# A minibinder for a Burkholderiales response regulator

The target was a two-component response regulator from Burkholderiales, possibly a single domain of it.

Target sequence: MQTPQRVLVIDDHPLFREGLFPLLRTLLPEANITGVGDVESALVMAKNTDGAVRLILVDLQLPRMSGLAAIGLLRQLQPDAPIAVVSGSEQQSDARAALAAGAQGFVPKSMRPPDMLHALRQVLEGGLEGGFYAPPSMAGAILGTAPRAGGGGTDEHGLTKRQHQVLARLCQGLSNKEIARDMNLTHNTVKTHISAIFKALNVMSRTQAIVEARLRGIVKD

Starting binder: SMLSEKERERIREIFEETDDPTERGIILFLVLGWDTEEQAEAMARAYGLDVKEFVKQIKEVMKRLNQ

In silico complex, binder last:
Amino acid sequence: MQTPQRVLVIDDHPLFREGLFPLLRTLLPEANITGVGDVESALVMAKNTDGAVRLILVDLQLPRMSGLAAIGLLRQLQPDAPIAVVSGSEQQSDARAALAAGAQGFVPKSMRPPDMLHALRQVLEGGLEGGFYAPPSMAGAILGTAPRAGGGGTDEHGLTKRQHQVLARLCQGLSNKEIARDMNLTHNTVKTHISAIFKALNVMSRTQAIVEARLRGIVKD
Amino acid sequence: SMLSEKERERIREIFEETDDPTERGIILFLVLGWDTEEQAEAMARAYGLDVKEFVKQIKEVMKRLNQ
């Protein structure tokens, strides 16, 4: 039996926190789930660690400090914990701000429970090295569609030759940093290719991209 | 759970003495046991404070505590 996992929920709406707990128990049945209503209490709790924090959920609107501003502080105390923003907002700009702040996902509170469960699972499975989770309606706009460098064209899957090379390395389990190093690319260039791959395969996460690539026969298992 | 009711009350008492963001930021920095300039900069940004001024204030507080 592994040590107890911890989940920290930072939201000043008690009823939402209570509604979220059953979903989290479904994902992590043995986890110790703690809800707090403000960032100062959450940070003191995160410092007093008697176990690894497996997941942090933070609302955008909190007393005295925004949830976005809190992400940097939370990362200092829990450098390995994935952070998802859970928000009453459905604005693409808020999801983009969550990405820029270093969160691993943006989860609107308006999601139906099965969709929210899926979103949280994607954040957990992706960890710090996975893609940014966003709802399907937002994902293309948030991940960007940088103009493709001209020239090579795409195949029947919508992928360039360079994108196939990135996808192959994703399927081998390389992180974004490892892909950048192996292909002599910048981290931003790798992120742009990965965004284009997600769009071309109509997927929302690294795990989904790997599965889809194998289902289509783009890469060998 | 993470914090007892007694611990939560003590945290509230520490912060109740001020609504001033600078004072709350200094208190939180000290309560977390933080001591680096990078950590002070992060705290200033989180509270919407002038970064250079807050870092200066933290350095002054840390100097006084070491005396």

All structures and changes in binding described here were computed, and none was checked by measurement.

## 1. A46->Q

A46, in binder helix 3, lay against the target's M65, A69 and L73. With glutamine there, the binder was predicted to grip more loosely than the starting design. No reliable pose emerged, and the longer, polar side chain probably fitted this nonpolar patch poorly.

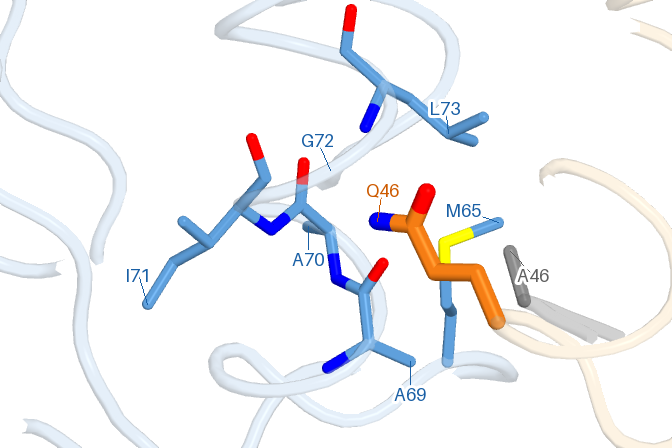
A46->Q overlaid on the earlier pose near target M65, A69 and L73, with the old side chain gray, the new one orange and target residues blue. Throughout, dashed lines are the polar contacts of just the one model drawn; some don't hold up in repeat predictions, and the text doesn't count them.

## 2. L32->D

L32, in binder helix 2, contacted the target's L43, V44, K47 and L77. The computed verdict on aspartate was a loss. The binder's placement became uncertain, plausibly because burying a carboxylate among three hydrophobic residues cost more than the nearby lysine could repay.

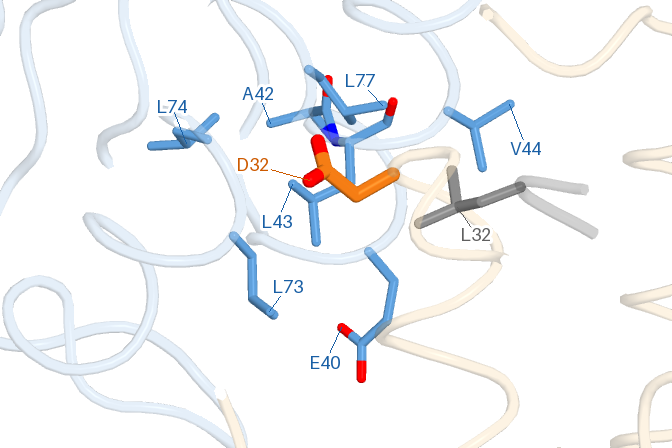
L32->D overlaid on the earlier pose near target L43, V44 and L77.

## 3. L32->N

The same leucine, nestled among target L43, V44, K47 and L77, became asparagine. This variant underperformed the starting design in the model and also lacked a dependable pose. Since a neutral amide fared poorly too, the likely problem in both cases was lost hydrophobic packing.

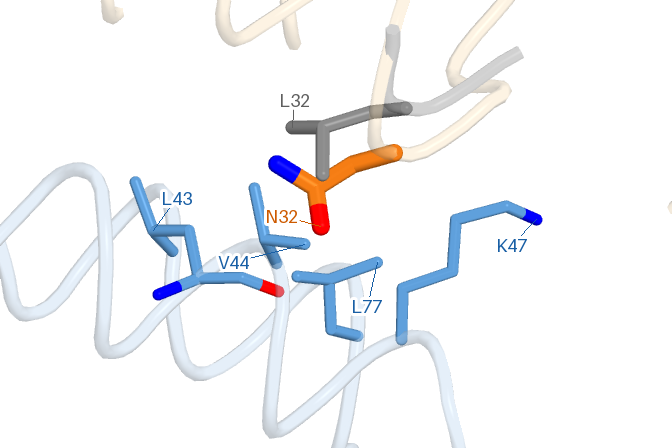
L32->N overlaid on the earlier pose near target L43, V44, K47 and L77.

## 4. L3->I + E38->R + A46->V + Y47->E

Binder L3, in helix 1, touched target M45. In helix 3, E38 had no steady partner, A46 met target M65, A69 and L73, and Y47 rested on target M65 while hydrogen-bonding to target E40.

Predicted affinity went down, and no convincing complex formed. The new glutamate may have repelled target E40, although no single substitution could be blamed.

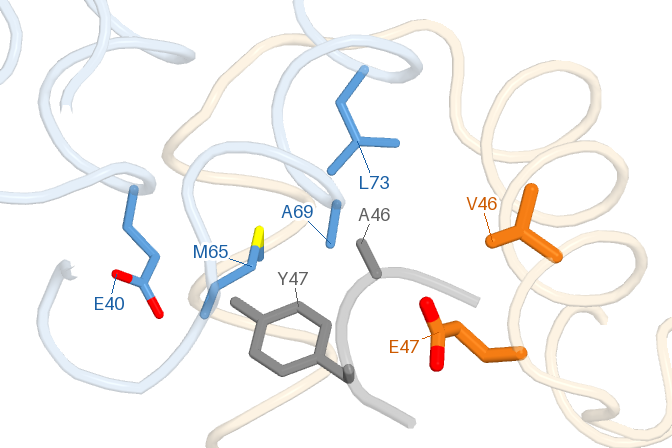
Y47->E and A46->V overlaid on the earlier pose near target E40, M65, A69 and L73.

## 5. L28->P

L28, in binder helix 2, leaned on target E40. Once it became proline, the modelled grip was looser and the pose unreliable. Proline lacks the backbone NH that a helix needs for hydrogen bonding, so it may have distorted helix 2.

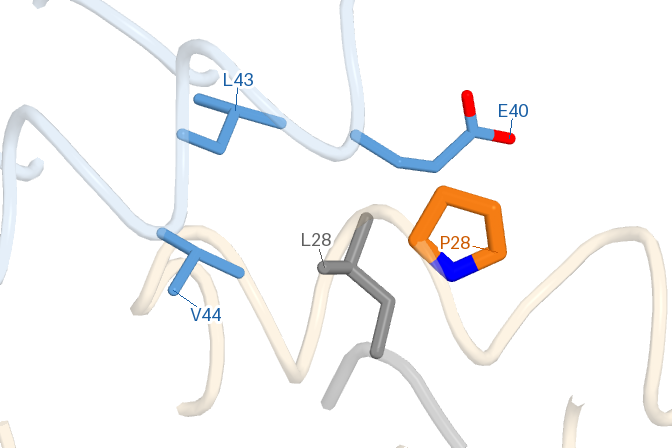
L28->P overlaid on the earlier pose near target E40, L43 and V44.

## 6. S4->M

S4, near the start of binder helix 1, had no lasting target contact. The computed verdict on methionine was a gain, and this variant became the best design so far.

M4 grazed target M45, while binder L3 lost its packing there. A flexible, nonpolar side chain may have suited that spot, but so light a contact hardly explained the improvement.

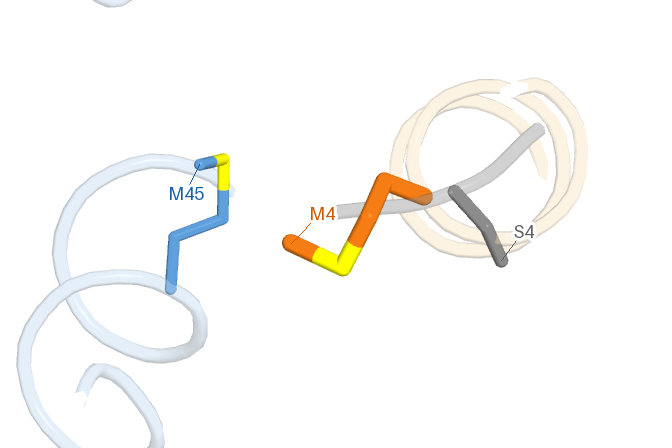
S4->M beside target M45.

## 7. W34->F

W34, in a binder loop, covered target L73, Q76 and L77. With phenylalanine in place, the binder was predicted to underperform the best design so far.

F34 reached only L77. Elsewhere, binder R24 gained a salt bridge to target E40, and binder F15 lost contact with target R64. The smaller ring probably covered too little of the patch in this pose.

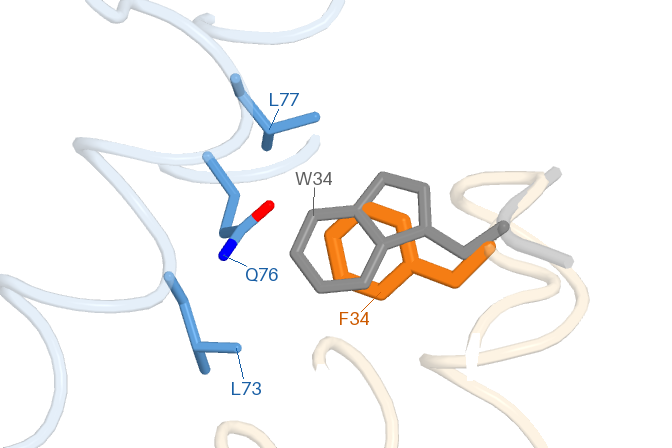
W34->F beside target L73, Q76 and L77.

## 8. R24->E

R24, in binder helix 2, pressed against target R64, bringing two positive charges together. With glutamate, predicted affinity fell sharply and no trustworthy pose remained. The earlier contacts did not explain this, since reversing the charge should have relieved repulsion. One possibility was that the acidic target E40 disfavored another carboxylate nearby.

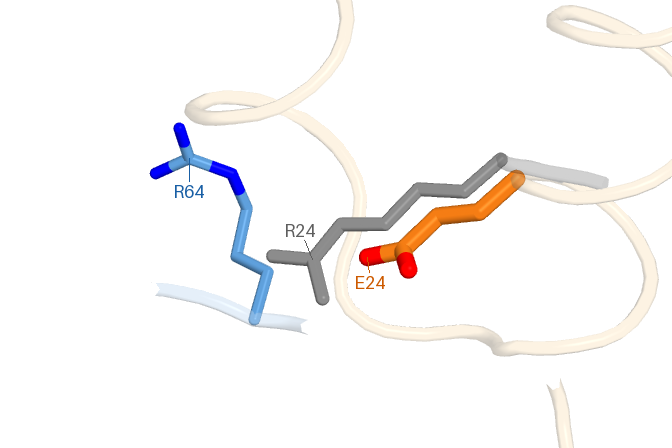
R24->E beside target R64.

## 9. E16->D + W34->F + A42->T + Y47->F

Binder E16, in helix 1, brushed target R64, and A42, in helix 3, brushed target L73 and Q76. Binder W34 covered target L73, Q76 and L77, while Y47 met target E40 and M65.

The variant was predicted to grip far more loosely than the best design so far and had no settled pose. Phenylalanine could not keep the hydrogen bond to E40, and threonine may have crowded the interface, but these effects were not separable.

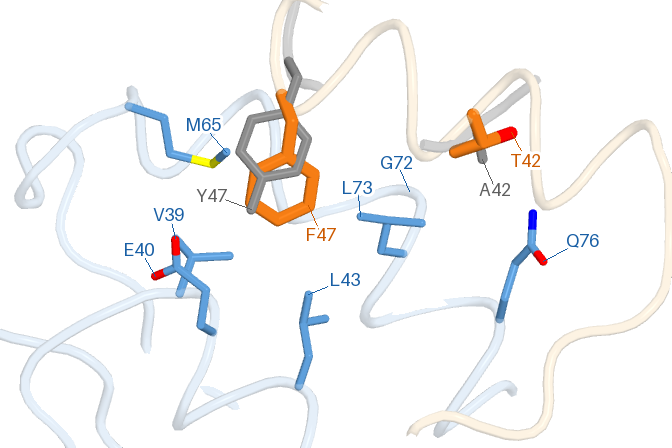
Y47->F and A42->T near target E40, M65, L73 and Q76.

## 10. R45->K

R45, in binder helix 3, had no regular partner on the target. The computed verdict on lysine was neutral, and the substitution was not kept. K45 also stayed clear of the target and preserved the charge, which probably explained the similar result.

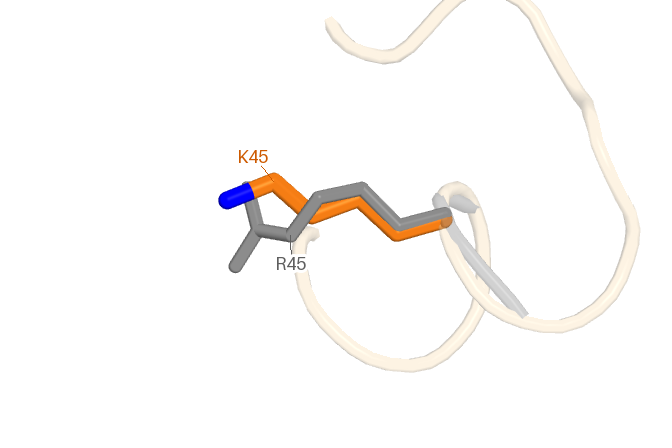
R45->K, with no target residue close enough to draw.

## 11. I11->Q + L32->N + A42->L + Y47->G

Binder I11, in helix 1, contacted target E40 and V44, and L32 contacted target L43 and V44. Binder A42 skimmed target L73 and Q76, while Y47 met target E40 and M65.

In the model, this variant greatly underperformed the best design so far and could not be placed reliably. Losing three large interface side chains was the likely cause, though only L32->N had been tested alone.

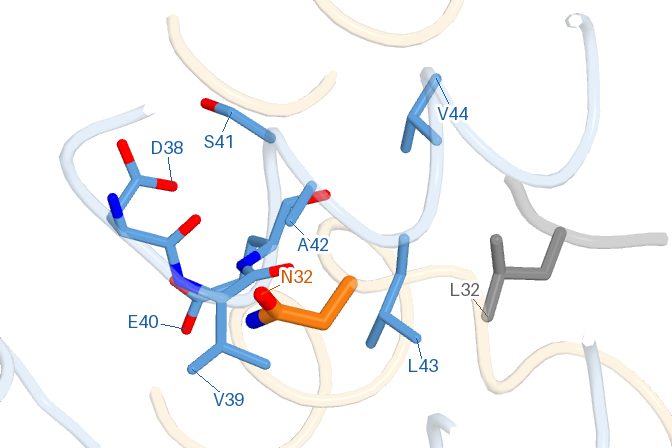
L32->N overlaid on the earlier pose near target E40, L43 and V44.

## 12. L3->D + R12->K + E16->D + V55->L

In binder helix 1, R12 lightly touched target D38 and S41, and E16 lightly touched target R64. Binder L3 and V55, the latter in helix 4, had no steady target contacts.

Predicted affinity went down. None of the new residues engaged the target consistently. Binder L28 gained packing against target L43, but binder I11 and M43 lost theirs against target E40 and L73, respectively. Shorter side chains at 12 and 16 may have contributed.

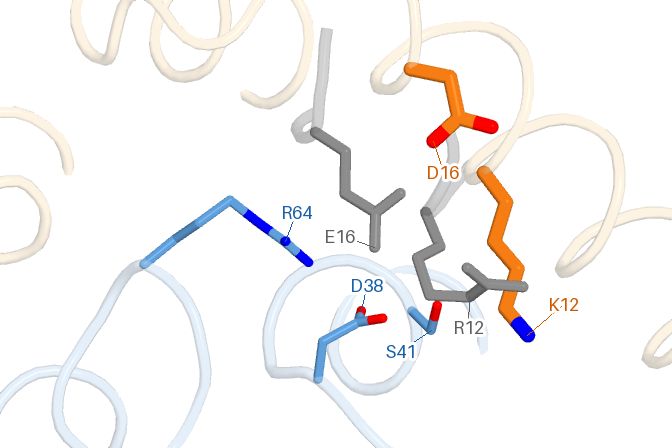
R12->K and E16->D near target D38, S41 and R64.

## 13. F15->Y

F15, in binder helix 1, lay against target E40 and R64. Once it became tyrosine, the expected grip was far looser, with no credible pose. Tyrosine adds only a hydroxyl, which perhaps lacked room or became buried without a hydrogen-bond partner.

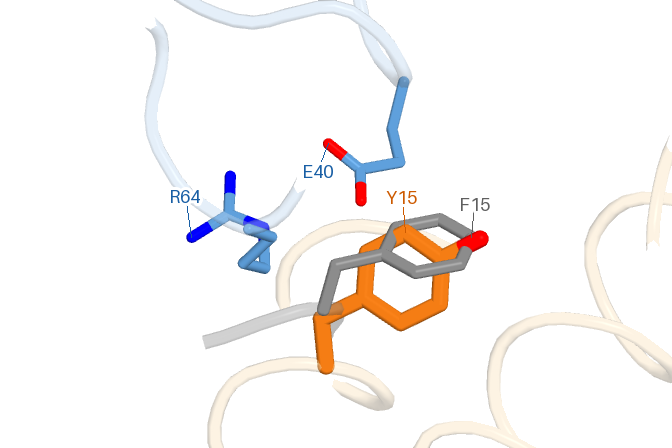
F15->Y beside target E40 and R64.

## 14. L28->F

Binder L28, resting on target E40, became phenylalanine. The computed verdict was a large loss, and the pose was uncertain. The ring was probably too bulky. Together with the proline result, this suggested a need for a helix-friendly residue of moderate size.

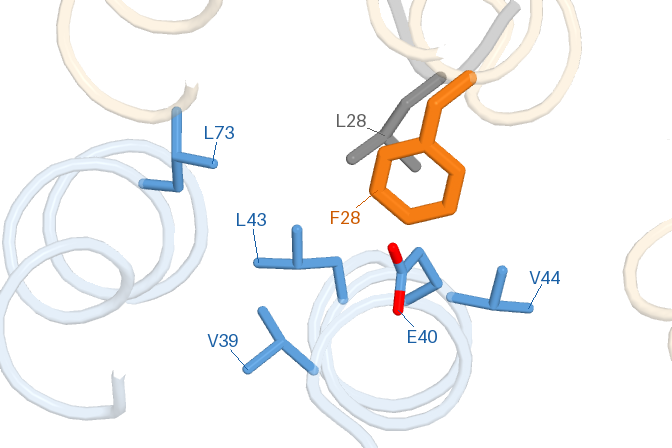
L28->F near target E40, L43 and V44.

## 15. M4->I + I11->L + Q39->Y + Y47->A

Binder M4 grazed target M45, and Q39, in helix 3, grazed target Q76. Binder I11 contacted target E40 and V44, while Y47 met target E40 and M65.

The variant was predicted to fall far short of the best design so far, and no dependable complex emerged. Removing the ring that rested on M65 was a plausible cause, but the other substitutions could also have contributed.

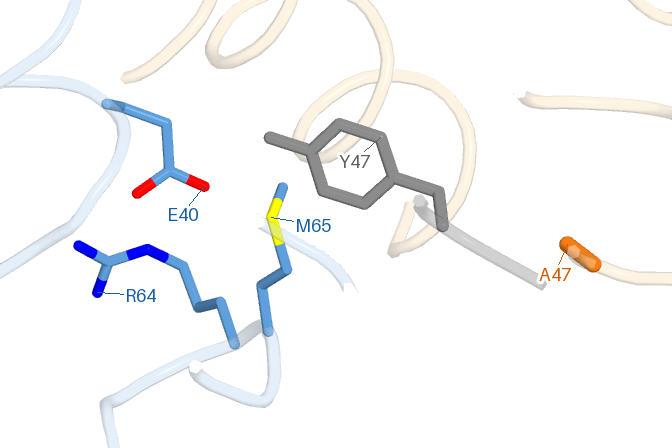
Y47->A overlaid on the earlier pose near target E40, R64 and M65.

## 16. R24->Q + W34->F + Y47->F + R64->K

Binder R24 sat against the like-charged target R64. Binder W34 covered target L73, Q76 and L77, and Y47 met target E40 and M65. The binder's own R64, in helix 4, had no steady target contact.

Predicted affinity rose sharply, and all four substitutions were carried forward.

The pose shifted. F34 lay on target Q76 and L77, F47 kept target M65 without the hydrogen bond to E40, and neither Q24 nor K64 held a target contact. Binder M4 and E7 now reached target V44, and E7 formed a salt bridge with target K47. Binder R8, I11 and F15 lost packing against target M45, V44 and E40, respectively.

Relieving the arginine repulsion without adding a negative charge may have allowed a better fit. No substitution could take sole credit, however, and W34->F alone had been unfavorable.

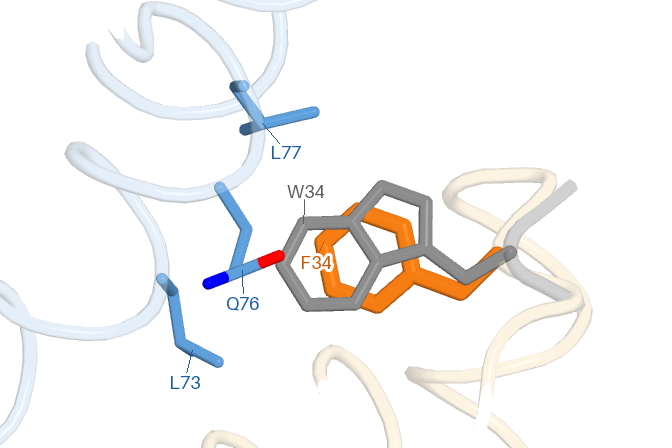
W34->F near target L73, Q76 and L77, with the old binder overlaid on the new pose.

## 17. I27->K

I27, in binder helix 2, had no persistent target contact. With lysine there, the binder was predicted to grip more tightly than the best design so far, and the substitution was kept. K27 made no steady contact either, so direct interactions did not explain the gain.

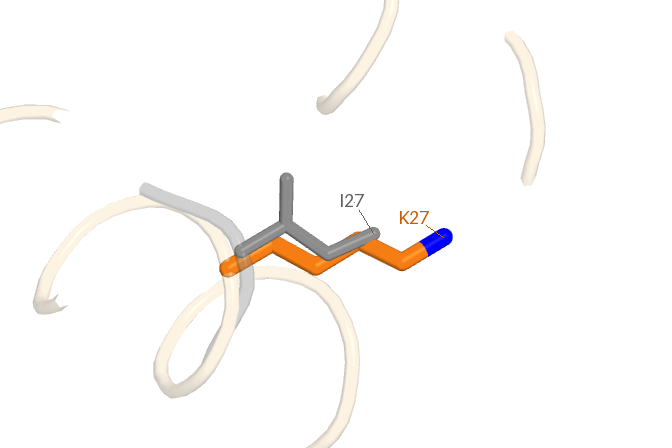
I27->K, with no target residue close enough to draw.

## What the predictions favored

The best design overall carried S4->M + R24->Q + I27->K + W34->F + Y47->F + R64->K. It had a confidently modelled interface and was predicted to bind far better than the starting design.

Final binder: SMLMEKERERIREIFEETDDPTEQGIKLFLVLGFDTEEQAEAMARAFGLDVKEFVKQIKEVMKKLNQ

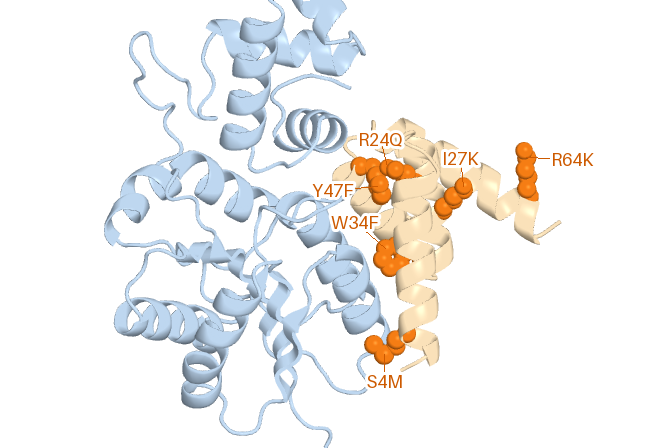
The final complex, with the target pale blue, the binder pale orange and side chains that differ from the start as orange spheres.

The predictions favored nonpolar side chains on the target's hydrophobic patches: binder M4 on target V44 and M45, L28 and L32 on target L43, and M43 and A46 on target L73. Aromatic rings added further packing, with binder F15 on target R64 and M65, F47 on target M65, and F34 on target Q76 and L77. Phenylalanine at 34 and 47 was favored only in one combination.

Binder helix 1 supplied complementary charges. E7 paired with target K47 and hydrogen-bonded to target N48, while R12 paired with target D38 and E40, despite lying near target R64.

The predictions argued against small polar or acidic residues at binder position 32, glutamine at 46, proline or phenylalanine at 28, tyrosine at 15 and glutamate at 24. Every variant without a ring at 47 also fared worse, although each carried other substitutions.